Target, a polymerase nucleotidyl transferase domain-containing protein: MKLIKPEEHLAIAEFKQKIIDKFGRAEVTIFGSKARGNENVYSDIDLLVLLEGEVNNSIEEEIFDLGFEVELKYDVILGIVIYSKKFWNSSGKLLPLYNNISREGIIVQ

Starting design, a 71-residue minibinder: ESRFTRHFNELLARLEADLAEAERVVRDRGLPPEQAEELLEEMARKVDQIKALIARAGKLYDRRRARRAAQ

A model of the two together, with the target as the first chain:
């Protein structure tokens, strides 16, 4: 069960659209306490962003800036983790985070 | 410290745990050298990037609050 508030849904959807507009195809997945259903008023939103292309510091900074715009607009906090899809589906599988997201992640449609 | 800073410190701790696991896997499993290098370099880069984000996000959030209060 997921209790994501309406403004949080809007924030996540707008964030995903901003990424797609700038970088093309992207996959966004909710993880952490929101995905596990540990609901309290102060639970923050953790998002995994997978990009089709290369990910480097400059690209990550652009995505964090887009996230900040959304955070201010909707008064939310987004914990954003970014990987390339290639890395995530290869070496990333060795990470504890990969297992956590595979088990309980919620893909943003 | 702001809510941004506290939340991102928690995220950083999770990523540091991932780096520690990556180091252990490389040490214990004998990955192909190129895969091991890629994994460790990417995780180290990610940790460094999040540390930089914590400082930047706190400053940006504080500036917005200051501007709103001045209006």
């Amino acid at each position: 069960m997921k209790l994501i508030k309406p403004e949080e849904h809007l924030a996540i959807a707008e964030f995903k659209q901003k990424i797609i507009d700038k970088f093309g195809r992207a996959e966004v997945t909710i993880f952490g306490s929101k995905a596990r259903g540990n609901e309290n008023v102060y639970s923050d939103i953790d998002l995994l962003v997978l990009l089709e292309g290369e990910v480097n510091n400059s690209i990550e900074e652009e995505i964090f800036d887009l996230g900040f715009e959304v955070e201010l607009k909707y008064d939310v906090i987004l914990g954003i983790v970014i990987y390339s899809k290639k890395f995530w589906n290869s070496s990333g599988k060795l990470l504890p985070l990969y297992n956590n997201i595979s088990r309980e992640g919620i893909i943003v449609q | 410290e702001s809510r941004f800073t506290r939340h991102f410190n928690e995220l950083l701790a999770r990523l540091e745990a991932d780096l520690a696991e990556a180091e252990r896997v490389v040490r214990d499993r004998g990955l192909p050298p190129e895969q091991a290098e890629e994994l460790l370099e990417e995780m180290a880069r990610k940790v460094d990037q999040i540390k930089a984000l914590i400082a930047r996000a706190g400053k940006l959030y504080d500036r917005r609050r200051a501007r709103r209060a001045a209006q």

The binder meets the target with two helices. Helix 1 runs past target D44 and D46, along the I77–V81 stretch, to L94–L97. Helix 2 covers target Y83 and F87, the polar N57 and E60, and a helical face bearing F64, F68 and L72.

All structures and effects described here are computed predictions, not binding measurements. Each variant is built on and compared with the reference, the best design so far.

## Variant 1: E42A

E42A is predicted to impair binding. Alanine removes a negative charge near target E60 and still touches target F87, but no longer reaches target Y83. The lost aromatic contact may outweigh any relief from repulsion.

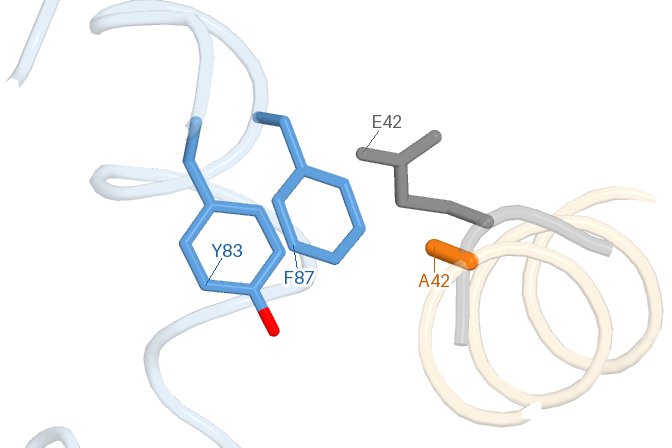
E42A beside target Y83 and F87, with the old side chain gray, the new one orange and target residues blue. Throughout, dashed lines are the polar contacts of just the one model drawn; the text follows the consensus of the predictions, so the two can differ.

## Variant 2: F4W and E42L

Together, F4W and E42L leave predicted binding about the same. Tryptophan adds a hydrogen bond to target E71, and leucine preserves contact with target Y83 and F87. Binder E38 loses its contacts with target F87 and S91, possibly offsetting any gain.

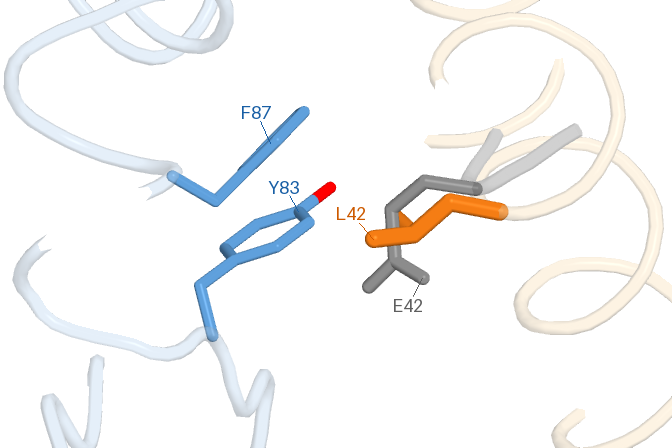
E42L with target Y83 and F87.

## Variant 3: Q35T and L60F

The predicted effect of Q35T with L60F is neutral. Position 35 only grazes the target with either side chain, while position 60 trades one hydrophobic partner, target F68, for another, L72.

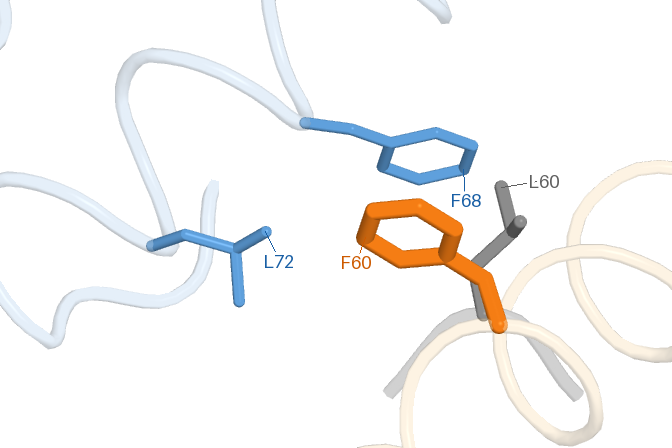
L60F with target F68 and L72.

## Variant 4: R64K

R64K roughly matches the reference in silico. Lysine retains the positive charge and the contact with target L72, and also reaches target F68 without evident benefit.

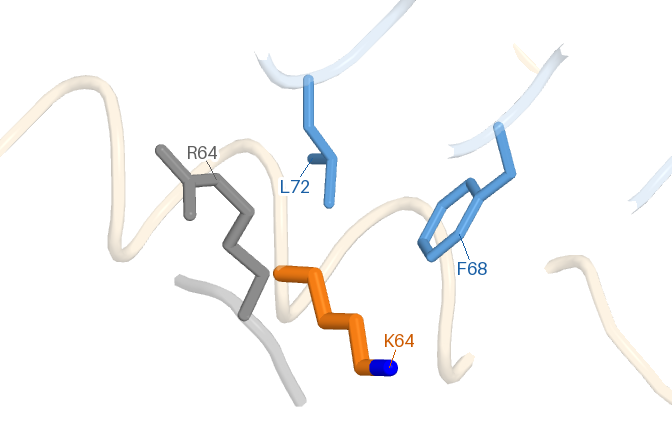
R64K beside target F68 and L72.

## Variant 5: D18F and Q49K

The variant with D18F and Q49K is expected to be a much weaker binder. In the reference, binder D18 and Q49 hydrogen-bond to the target backbone at L97 and N57, respectively. The variant cannot be placed reliably on the target, so its contacts are unknown, and neither substitution can be singled out.

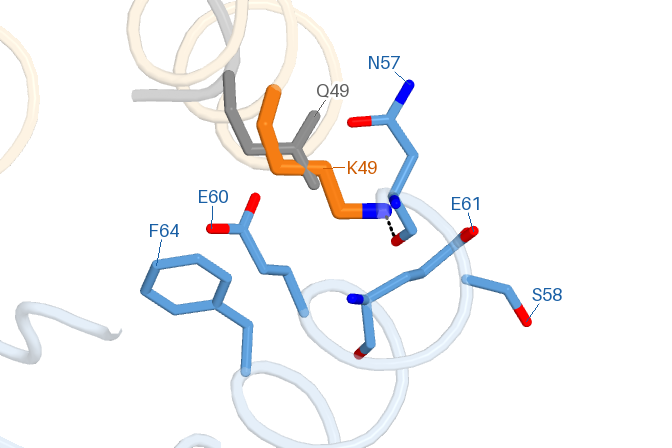
Q49K with target N57, E60, E61 and F64.

## Variant 6: L53Y

L53Y is predicted to improve binding greatly and becomes the reference. Tyrosine rests against target F64, as leucine did, and binder A57 now meets target F68. A broader aromatic surface plausibly suits this phenylalanine-rich face, even though binder H7 loses hydrogen bonds to target D44 and G79.

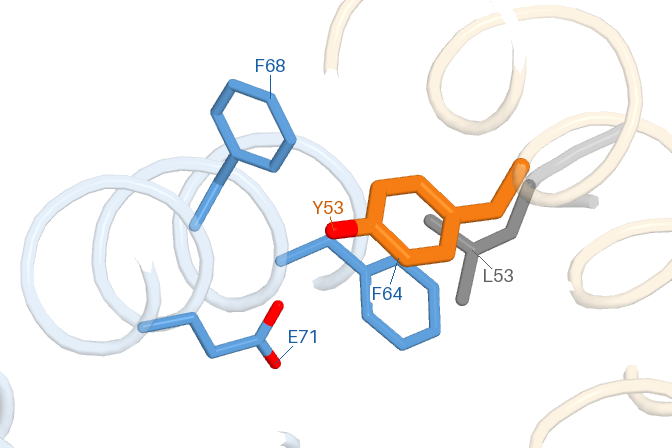
L53Y with target F64, F68 and E71.

## Variant 7: D18L and R68Y

Combining D18L with R68Y has a strongly negative predicted effect. Position 18 leaves target L95 and P96 for L97, and position 68 loses a marginal contact with target L72. Binder E38 and M43 also lose contacts. The closer involvement of position 18 makes it the likelier cause, though the pair does not isolate it.

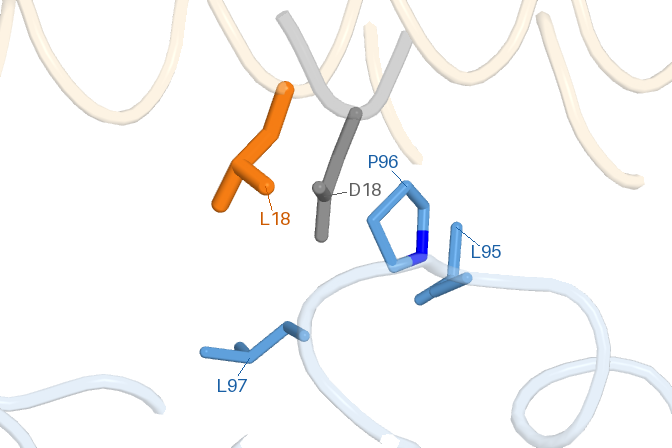
D18L beside target L95, P96 and L97.

## Variant 8: F8N and I50L

F8N with I50L outperforms the reference in silico, and both are carried forward. Asparagine only skims target I77–G79, where phenylalanine lay closely, while leucine maintains contact with target F64. Binder F4 gains target F68 and binder L11 gains target I80, but binder R14 loses its salt bridge to target D46. These mixed changes do not clearly explain the gain.

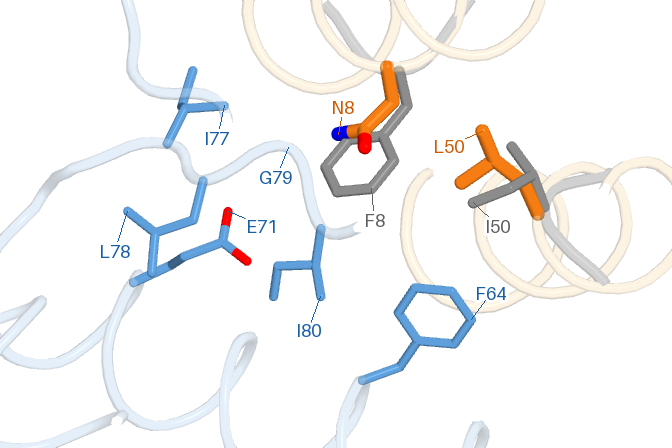
F8N and I50L with target F64, E71 and I77–I80.

## Variant 9: F4W

F4W alone makes little predicted difference. The indole hydrogen-bonds to target E71 and touches target I77, but gives up phenylalanine's contact with target F68, apparently an even exchange.

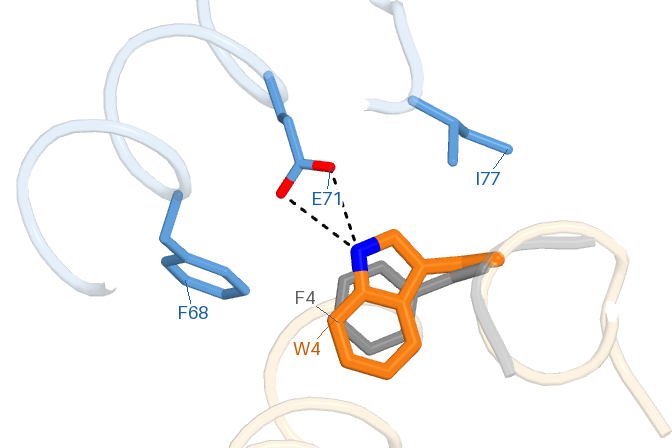
F4W with target F68, E71 and I77.

## Variant 10: D18Y

D18Y is predicted to impair binding severely. Aspartate sits against target L95 and P96 and accepts a backbone hydrogen bond from L97. Tyrosine loses these interactions and merely brushes target I80, V81 and Y83 as the binder shifts. The ring is probably too large for this site.

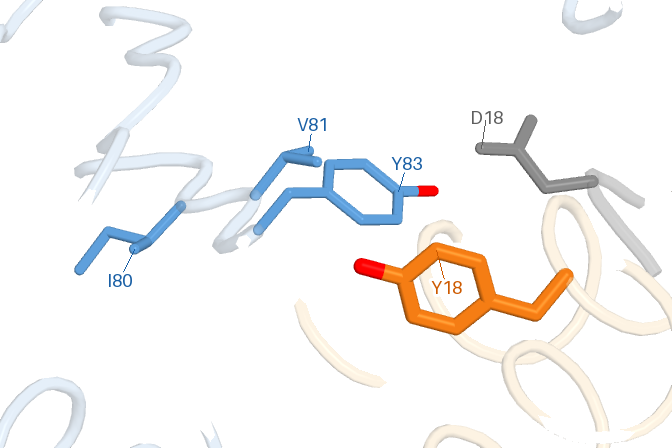
D18Y near target I80, V81 and Y83, with the old binder laid onto the new pose.

## Variant 11: K46E

K46E underperforms the reference in silico. Lysine forms a salt bridge with target E60, hydrogen-bonds to the target backbone at I82 and lies against Y83. Glutamate instead touches target F87 in a shifted pose. A carboxylate likely fits poorly between an acidic side chain and a backbone carbonyl.

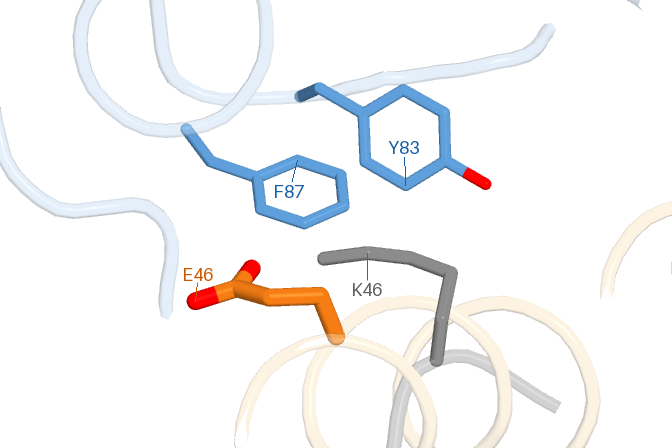
K46E near target Y83 and F87, with the old binder laid onto the new pose.

## Variant 12: R64E and R65M

With R64E and R65M, the design is expected to be a stronger binder and becomes the reference. Position 64 stays against target L72, which methionine now lightly touches. Binder Y61 gains target L72 and I77, and binder R68 hydrogen-bonds to the L72 backbone. The pair may help by seating this end of helix 2 more closely.

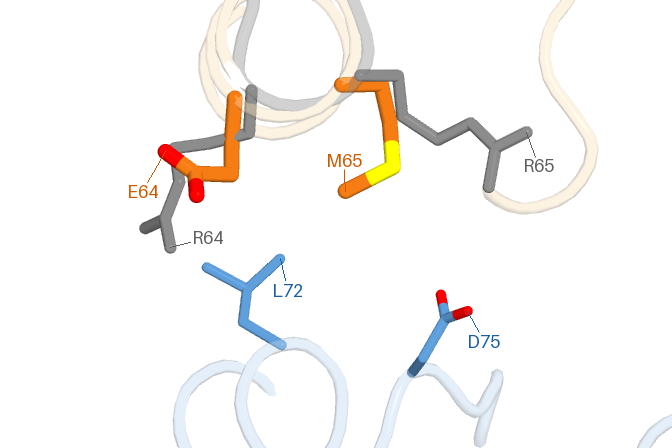
R64E and R65M with target L72 and D75.

## Variant 13: R14K and D18A

Predicted binding is essentially unchanged by R14K with D18A. Position 14 exchanges contact with target L97 for a salt bridge to target D46, while alanine loses target P96 and scarcely reaches L95. A small residue may be tolerable at position 18, or the salt bridge may compensate.

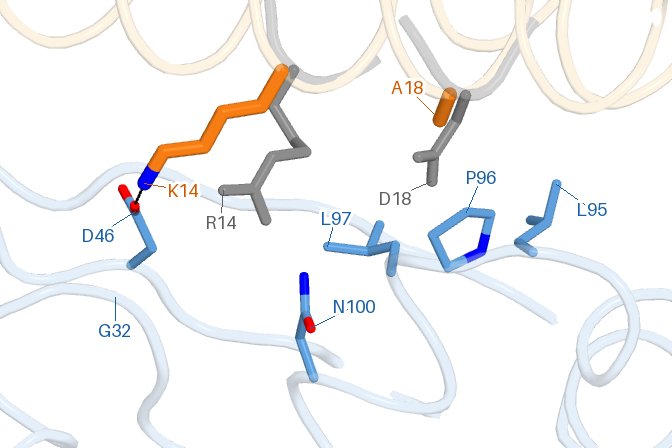
R14K and D18A with target D46, L95, P96 and L97.

## Variant 14: F4Y and L11F

For F4Y with L11F, the predicted effect is negative. Tyrosine adds a hydrogen bond to target E71. Phenylalanine keeps leucine's partners and extends to target D46, while binder H7 loses its hydrogen bonds to target I45 and D46. Crowding by the new ring is plausible, although neither substitution is tested alone.

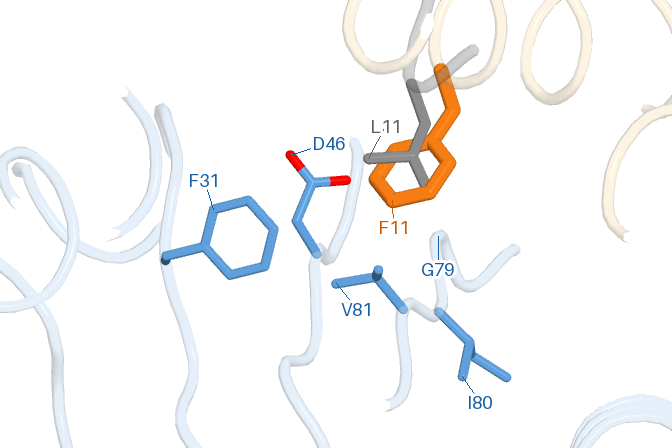
L11F with target F31, D46 and G79–V81.

## Variant 15: E42Q

E42Q performs on a par with the reference in silico. The amide removes the like charge near target E60 and retains target F87, but loses Y83. Alanine lost that contact too and fared worse in an earlier background, so side-chain size may matter more than the Y83 contact itself.

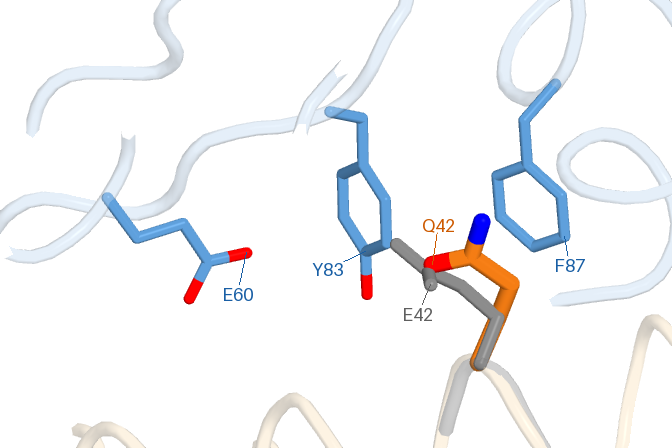
E42Q beside target E60, Y83 and F87.

## Variant 16: F4W and Q49M

F4W with Q49M has no appreciable predicted effect. Tryptophan keeps target F68 and I77 and again hydrogen-bonds to E71. Methionine gives up the backbone hydrogen bond to target N57 but lies along N57, E60 and E61, perhaps balancing the loss.

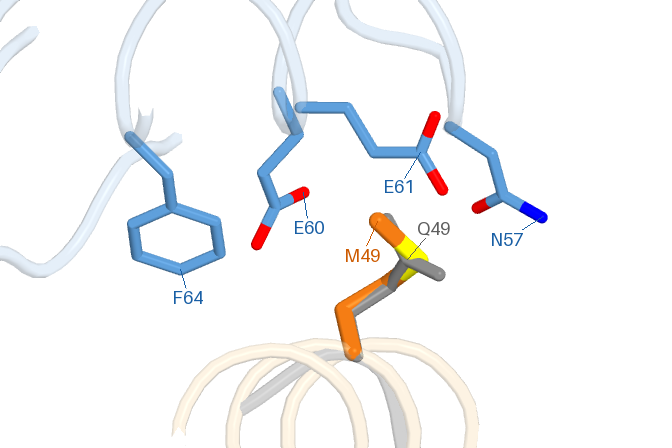
Q49M with target N57, E60, E61 and F64.

## Variant 17: E1M and Q49L

The variant carrying E1M and Q49L is expected to bind about as well as the reference. Position 1 has no persistent target contact in either form. Leucine replaces the hydrogen bond to target N57 with wider contact across target N57, E60, E61 and F64, suggesting that this bond is replaceable.

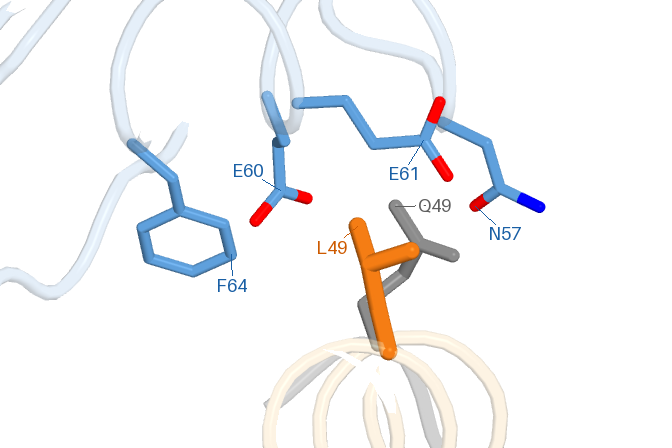
Q49L with target N57, E60, E61 and F64.

## Final design

The best design is variant 12, which carries F8N, I50L, L53Y, R64E and R65M and is expected to be a much stronger binder than the start. Its interface is predicted with confidence.

Final sequence: ESRFTRHNNELLARLEADLAEAERVVRDRGLPPEQAEELLEEMARKVDQLKAYIARAGKLYDREMARRAAQ

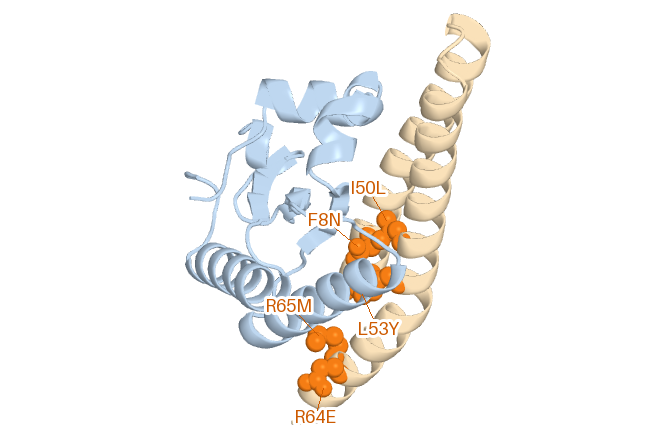
The final complex, with the target pale blue, the binder pale orange and side chains that differ from the start as orange spheres.

## What the target favors

The predictions favor hydrophobic coverage of target F64, F68 and L72 by helix 2. Tyrosine at binder position 53 gives the clearest gain, alongside contacts from binder L50, A57, L60 and Y61. F8N with I50L, and R64E with R65M, are supported only as pairs. Binder position 46 favors lysine facing target E60, while position 42, beside target F87, accepts glutamate, glutamine or, in a paired change, leucine.

On helix 1, the favored arrangement has binder H7 hydrogen-bonding to target I45 and D46, leucine at 11 against target F31 and G79–V81, and a compact residue such as aspartate at 18 beside target L95 and P96. Binder position 4 accepts phenylalanine or tryptophan, and position 49 appears to tolerate glutamine, methionine or leucine.

The predictions argue most strongly against bulky residues at binder position 18. They also disfavor charge reversal at 46, truncation to alanine at 42 and, less certainly, an aromatic ring at 11.